Engineer: The target is a PqqD family protein from Ectothiorhodospiraceae: MASAPDPNPATTQRCWQAATLPAAHIRQWEQRWVVYDHRSGETHLLEGAAGALFQWLHQAPRTEMELIEKCDRDWGQDVADAEAFTEQLLAELRRRQLVKERK

The starting nanobody, numbered sequentially like the target, is: QVQLVESGGGLVQAGGSLRLSCAASGRTSDIAINAWFRQAPGKEREFVAAVGRDGDTDYADSVKGRFTISRDNAKNTVFLQMNSLKPEDTAVYYCAALETVRRGLVSTLKTYWGQGTQVTVSS

Analyst: All the structures and binding effects we discuss are computed predictions, not measurements.

Engineer: What does L105G+T108D do in the binder's CDR3? L105 packs against target Q88, L89 and E92, and T108 hydrogen-bonds to target R96.

Analyst: Predicted affinity decreases sharply, and no reliable binding mode emerges. Glycine may loosen the loop, or aspartate may fit poorly, but the two effects can't be separated.

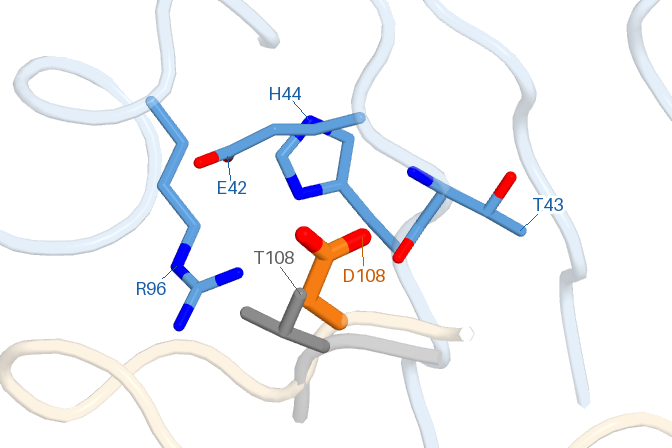
T108D on the earlier design's pose near target E42, T43, H44 and R96, with the old side chain gray, the new one orange and target residues blue. Throughout, dashed lines are the polar contacts of just the one model drawn; the discussion ignores those that don't recur across predictions.

Engineer: And G52I in CDR2? The glycine only grazes target W29 and R32.

Analyst: It is predicted to be neutral, so we keep glycine. Isoleucine packs against both residues and binder D54 gains a salt bridge to target R32, but binder D56 loses its hydrogen bond to W29. The gains and loss may cancel.

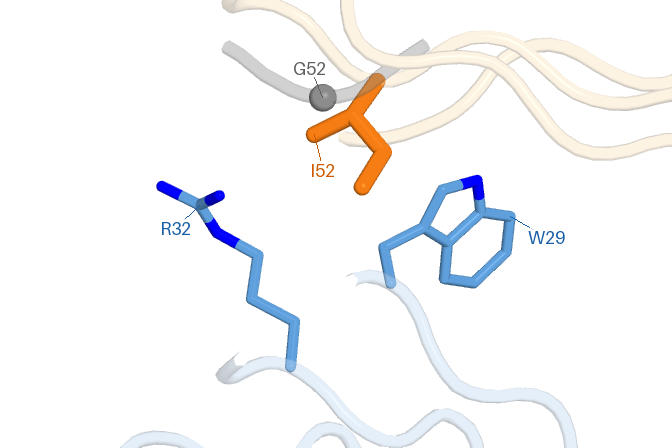
G52I beside target W29 and R32.

Engineer: Binder L109, in CDR3, makes a backbone hydrogen bond with target T43 and packs against T43 and L45. What about L109F?

Analyst: That is predicted to be strongly deleterious. Phenylalanine keeps those contacts, and neighbors gain some, but binder A50 loses its packing on target W29 and binder D56 its hydrogen bond there. The larger ring may nudge the binder out of its seat.

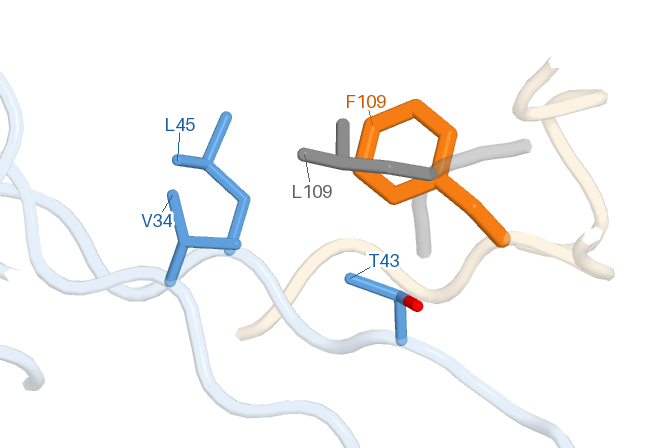
L109F with target V34, T43 and L45.

Engineer: D56K reverses a charge in CDR2. The aspartate packs against and hydrogen-bonds to target W29, forms a salt bridge with R32 and sits near E30.

Analyst: Predicted affinity increases, making this the best design so far. Lysine packs against target E30 and has a backbone hydrogen bond to W29, while binder D54 takes over the bridge to R32. The change probably relieves repulsion from E30 without leaving R32 unpaired.

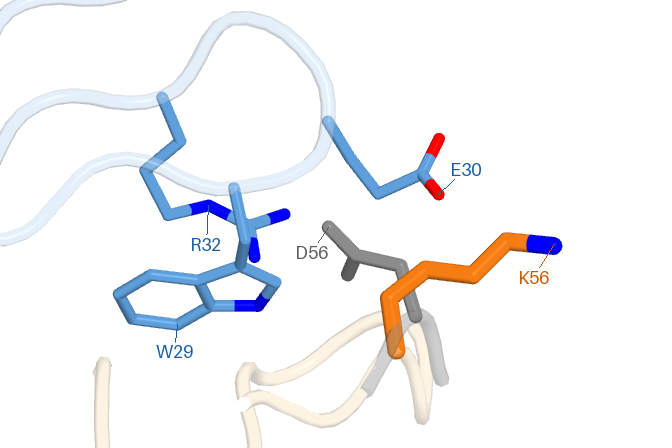
D56K among target W29, E30 and R32.

Engineer: Building on that, how does L109T fare, with a small polar residue replacing the leucine against target T43 and L45?

Analyst: It brings a large decrease in predicted affinity. Threonine packs only against L45, the backbone bond to T43 disappears, and the binder shifts, bringing its framework against target Y36. Leucine's nonpolar bulk seems to help hold the original position.

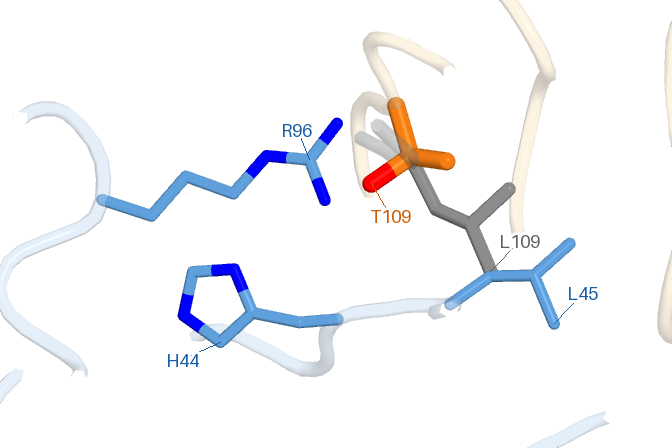
L109T near target H44, L45 and R96, with the old binder overlaid on the new pose.

Engineer: Binder D54, in CDR2, now pairs with target R32. Does D54E matter?

Analyst: It is predicted to be highly deleterious. The salt bridge survives, but binder A50 and K56 lose their contacts with target W29. Accommodating the longer side chain may displace the loop, so charge alone is not enough.

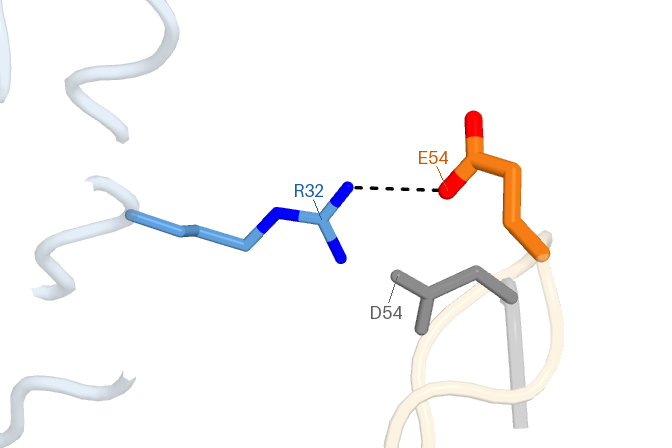
D54E facing target R32.

Engineer: What about D58M+T108N? Binder D58, in CDR2, forms a salt bridge with target R27 and packs against W29, while T108 hydrogen-bonds to target R96.

Analyst: Predicted affinity decreases steeply. Methionine packs against R27 and W29, and asparagine still bonds to R96, but the salt bridge goes, as does binder A50's packing on W29. Losing the charge pair is a plausible cause, though either mutation could be responsible.

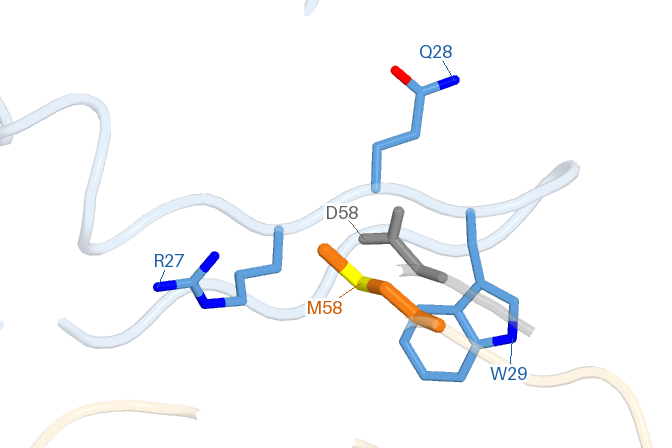
D58M alongside target R27, Q28 and W29.

Engineer: And Y59N+L105V? Binder Y59, in CDR2, has a backbone hydrogen bond to target R27, and L105 lies against target Q88, L89 and E92.

Analyst: The pair is predicted to be beneficial, and joins D56K in the best design so far. Asparagine hardly reaches R27, and valine packs only against E92. These reduced contacts don't explain the gain, and neither mutation can be credited alone.

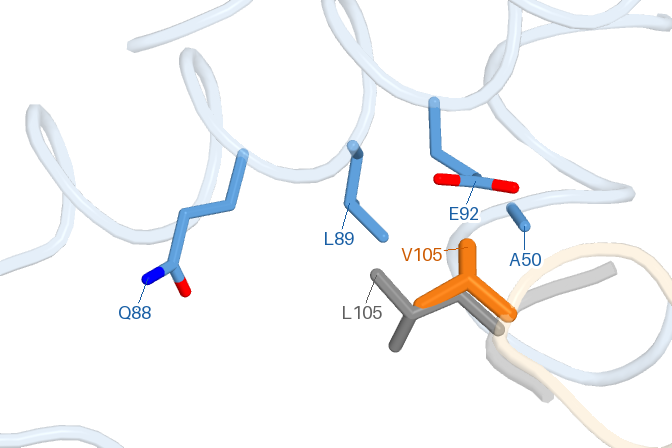
L105V near target A50, Q88, L89 and E92.

Engineer: D54N keeps the shape of the aspartate that bridges to target R32 but removes its charge. What happens?

Analyst: Predicted affinity decreases greatly. Asparagine hydrogen-bonds to target E30 instead, and binder K56 loses its backbone bond to W29. Taken with D54E, this suggests the position needs both a negative charge and a short reach.

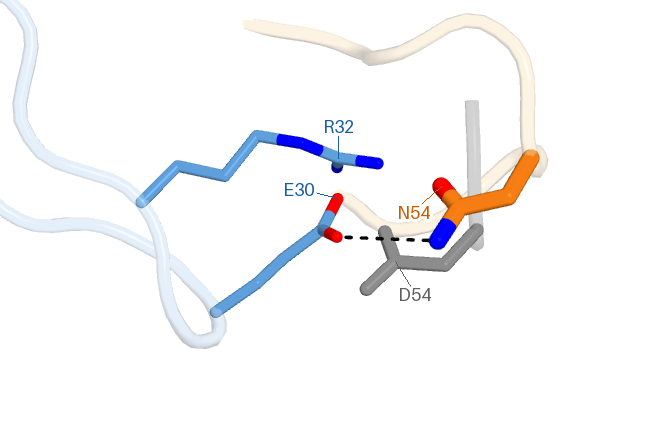
D54N with target E30 and R32.

Engineer: How about D54S+D58G? These aspartates pair with target R32 and R27 respectively, and D58 also packs against W29.

Analyst: The variant is predicted to be severely deleterious. Serine finds no stable partner, and glycine just brushes W29. Both arginines lose their salt bridges, which probably explains the drop, though each mutation's share is unknown.

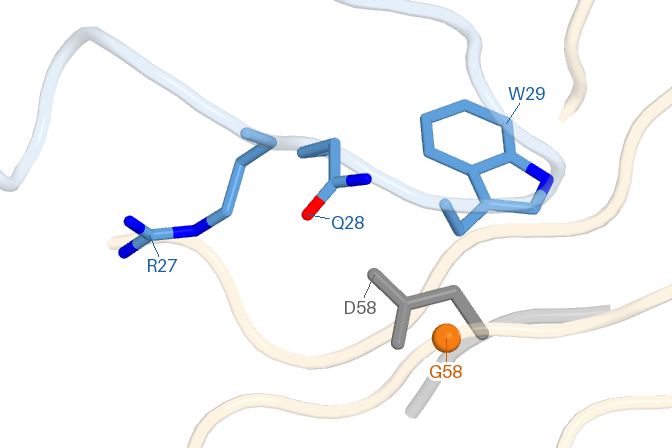
D58G near target R27, Q28 and W29.

Engineer: Back in CDR3, T108N+L109Y replaces the threonine bonded to target R96 and the leucine resting on target T43 and L45.

Analyst: Predicted affinity decreases sharply, with no dependable model of the complex. Tyrosine may be too bulky, as phenylalanine seemed to be, but asparagine could also contribute.

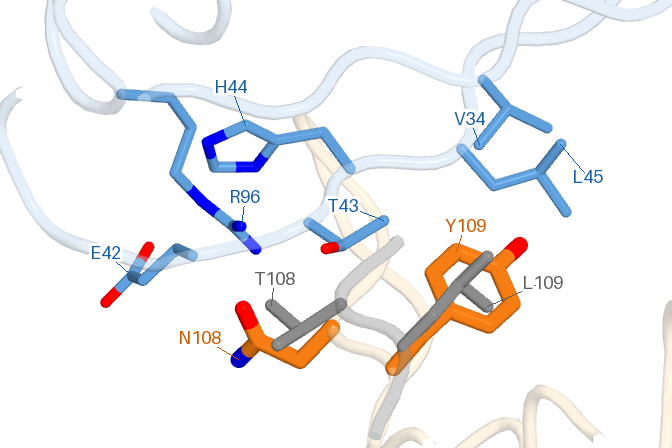
L109Y and T108N on the earlier design's pose, with target V34, E42, T43, H44, L45 and R96.

Engineer: What of G52V+K56Y? Binder G52 scarcely contacts target W29 and R32, while K56 has its backbone bond to W29 and packs against E30.

Analyst: It is predicted to be deleterious. Valine packs against W29 and R32, tyrosine against those and E30, and binder D58 gains a hydrogen bond to W29. Since isoleucine was tolerated at 52, I suspect the loss of lysine's backbone bond and its charge near E30, but the pair doesn't prove that.

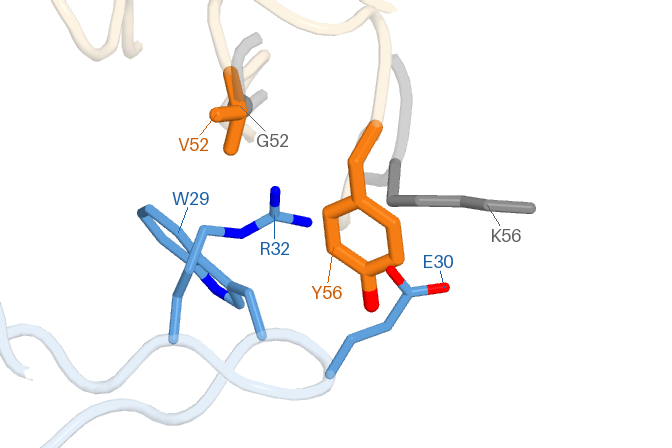
K56Y and G52V against target W29, E30 and R32.

Engineer: And G52N+V105I? The glycine is at the fringe of target W29 and R32, and the valine touches target E92.

Analyst: There is a large decrease in predicted affinity. Asparagine adds little contact, while isoleucine reaches Q88 as well as E92. Binder K56 gains a salt bridge to target E30 but loses its backbone bond to W29. That loss recurs in several weaker variants and may matter, although I can't assign it to one mutation.

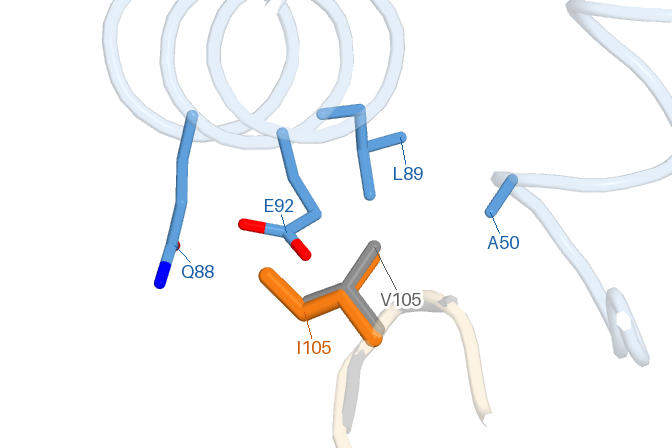
V105I near target A50, Q88, L89 and E92.

Engineer: Consider D58E+V106T. Binder D58 contacts target R27 and W29. V106, in CDR3, nestles among target H44, L46, L93 and R96, with a backbone hydrogen bond to R96.

Analyst: That combination is predicted to be strongly deleterious. Glutamate keeps the salt bridge and W29 packing, but threonine retains only L46, and binder T108 loses its bond to R96. A hydroxyl probably suits this leucine-lined pocket poorly, though glutamate's effect isn't isolated.

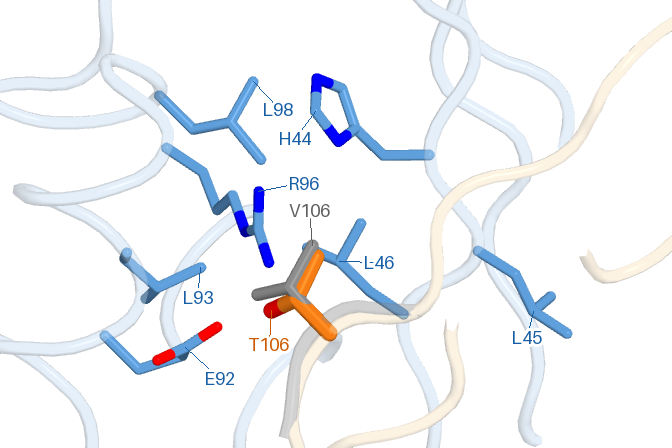
V106T among target H44, L45, L46, E92, L93, R96 and L98.

Engineer: What does L109Y do alone, replacing the leucine against target T43 and L45?

Analyst: Predicted affinity again decreases steeply, and no convincing binding mode is found. Tyrosine is therefore enough to cause the drop without T108N. With both aromatics and threonine faring badly, this site appears to favor a medium-sized aliphatic side chain.

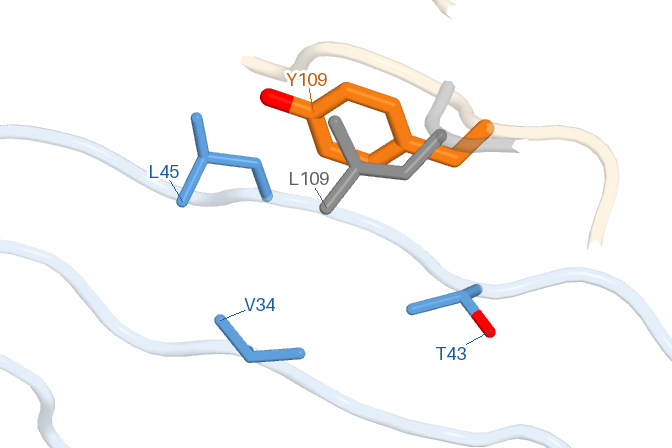
L109Y with target V34, T43 and L45.

Engineer: And T108W, at the threonine that hydrogen-bonds to target R96?

Analyst: It is predicted to be highly deleterious. The binder's placement is too uncertain to read contacts from. Tryptophan lacks the hydroxyl and may crowd the neighboring backbone pairing with the target.

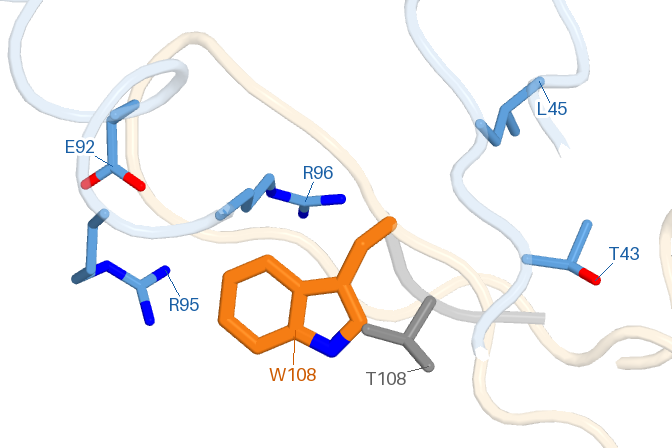
T108W near target T43, L45, E92, R95 and R96.

Engineer: V106L enlarges the valine that sits among target H44, L46, L93 and R96. How does it fare?

Analyst: Predicted affinity decreases. Leucine keeps L46, L93 and R96, including the backbone bond, but exchanges H44 for E92. The pocket seems to prefer valine's compact shape as well as its nonpolar character.

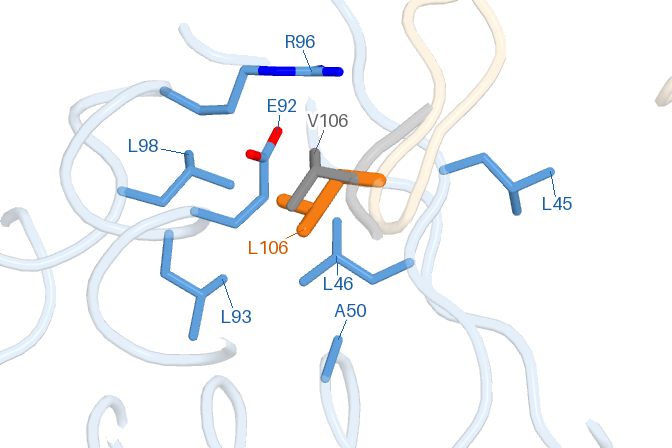
V106L among target L45, L46, A50, E92, L93, R96 and L98.

Engineer: Which design is best overall?

Analyst: The one carrying D56K+Y59N+L105V, whose modelled interface is confident and whose predicted affinity is far above the start: QVQLVESGGGLVQAGGSLRLSCAASGRTSDIAINAWFRQAPGKEREFVAAVGRDGKTDNADSVKGRFTISRDNAKNTVFLQMNSLKPEDTAVYYCAALETVRRGVVSTLKTYWGQGTQVTVSS

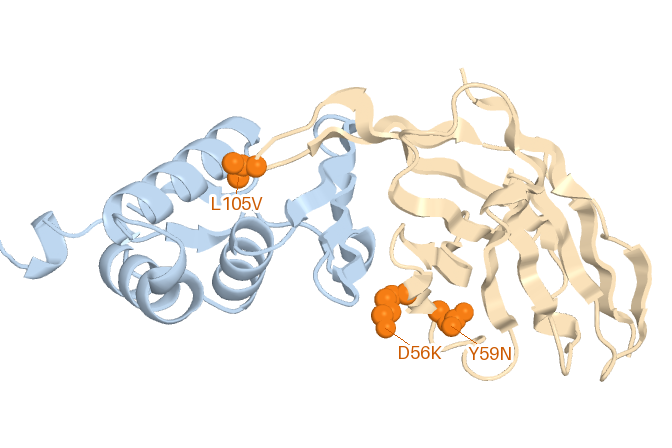
The final complex, with the target pale blue, the binder pale orange and side chains that differ from the start as orange spheres.

Engineer: So what does this target want from a binder?

Analyst: The predictions favor two anchors. In CDR3, the backbones of binder S107 and L109 pair with target L45 and T43 along a strand. Position 109 favors leucine, 106 a compact nonpolar valine, and 108 a threonine bonding to target R96.

Around target W29, binder I33, A50 and D58 provide packing. Aspartates at binder 54 and 58 pair with target R32 and R27, with firmer evidence for 54. Lysine is favored over aspartate at 56, beside target E30. Binder N59 and V105 are supported only as a pair, and isoleucine at 52 brings no net benefit.

The predictions argue against aromatics or threonine at 109, tryptophan at 108, a larger and probably a polar residue at 106, and lengthening or neutralizing D54. They also disfavor adding contacts at the expense of the backbone bonds to target W29 and T43.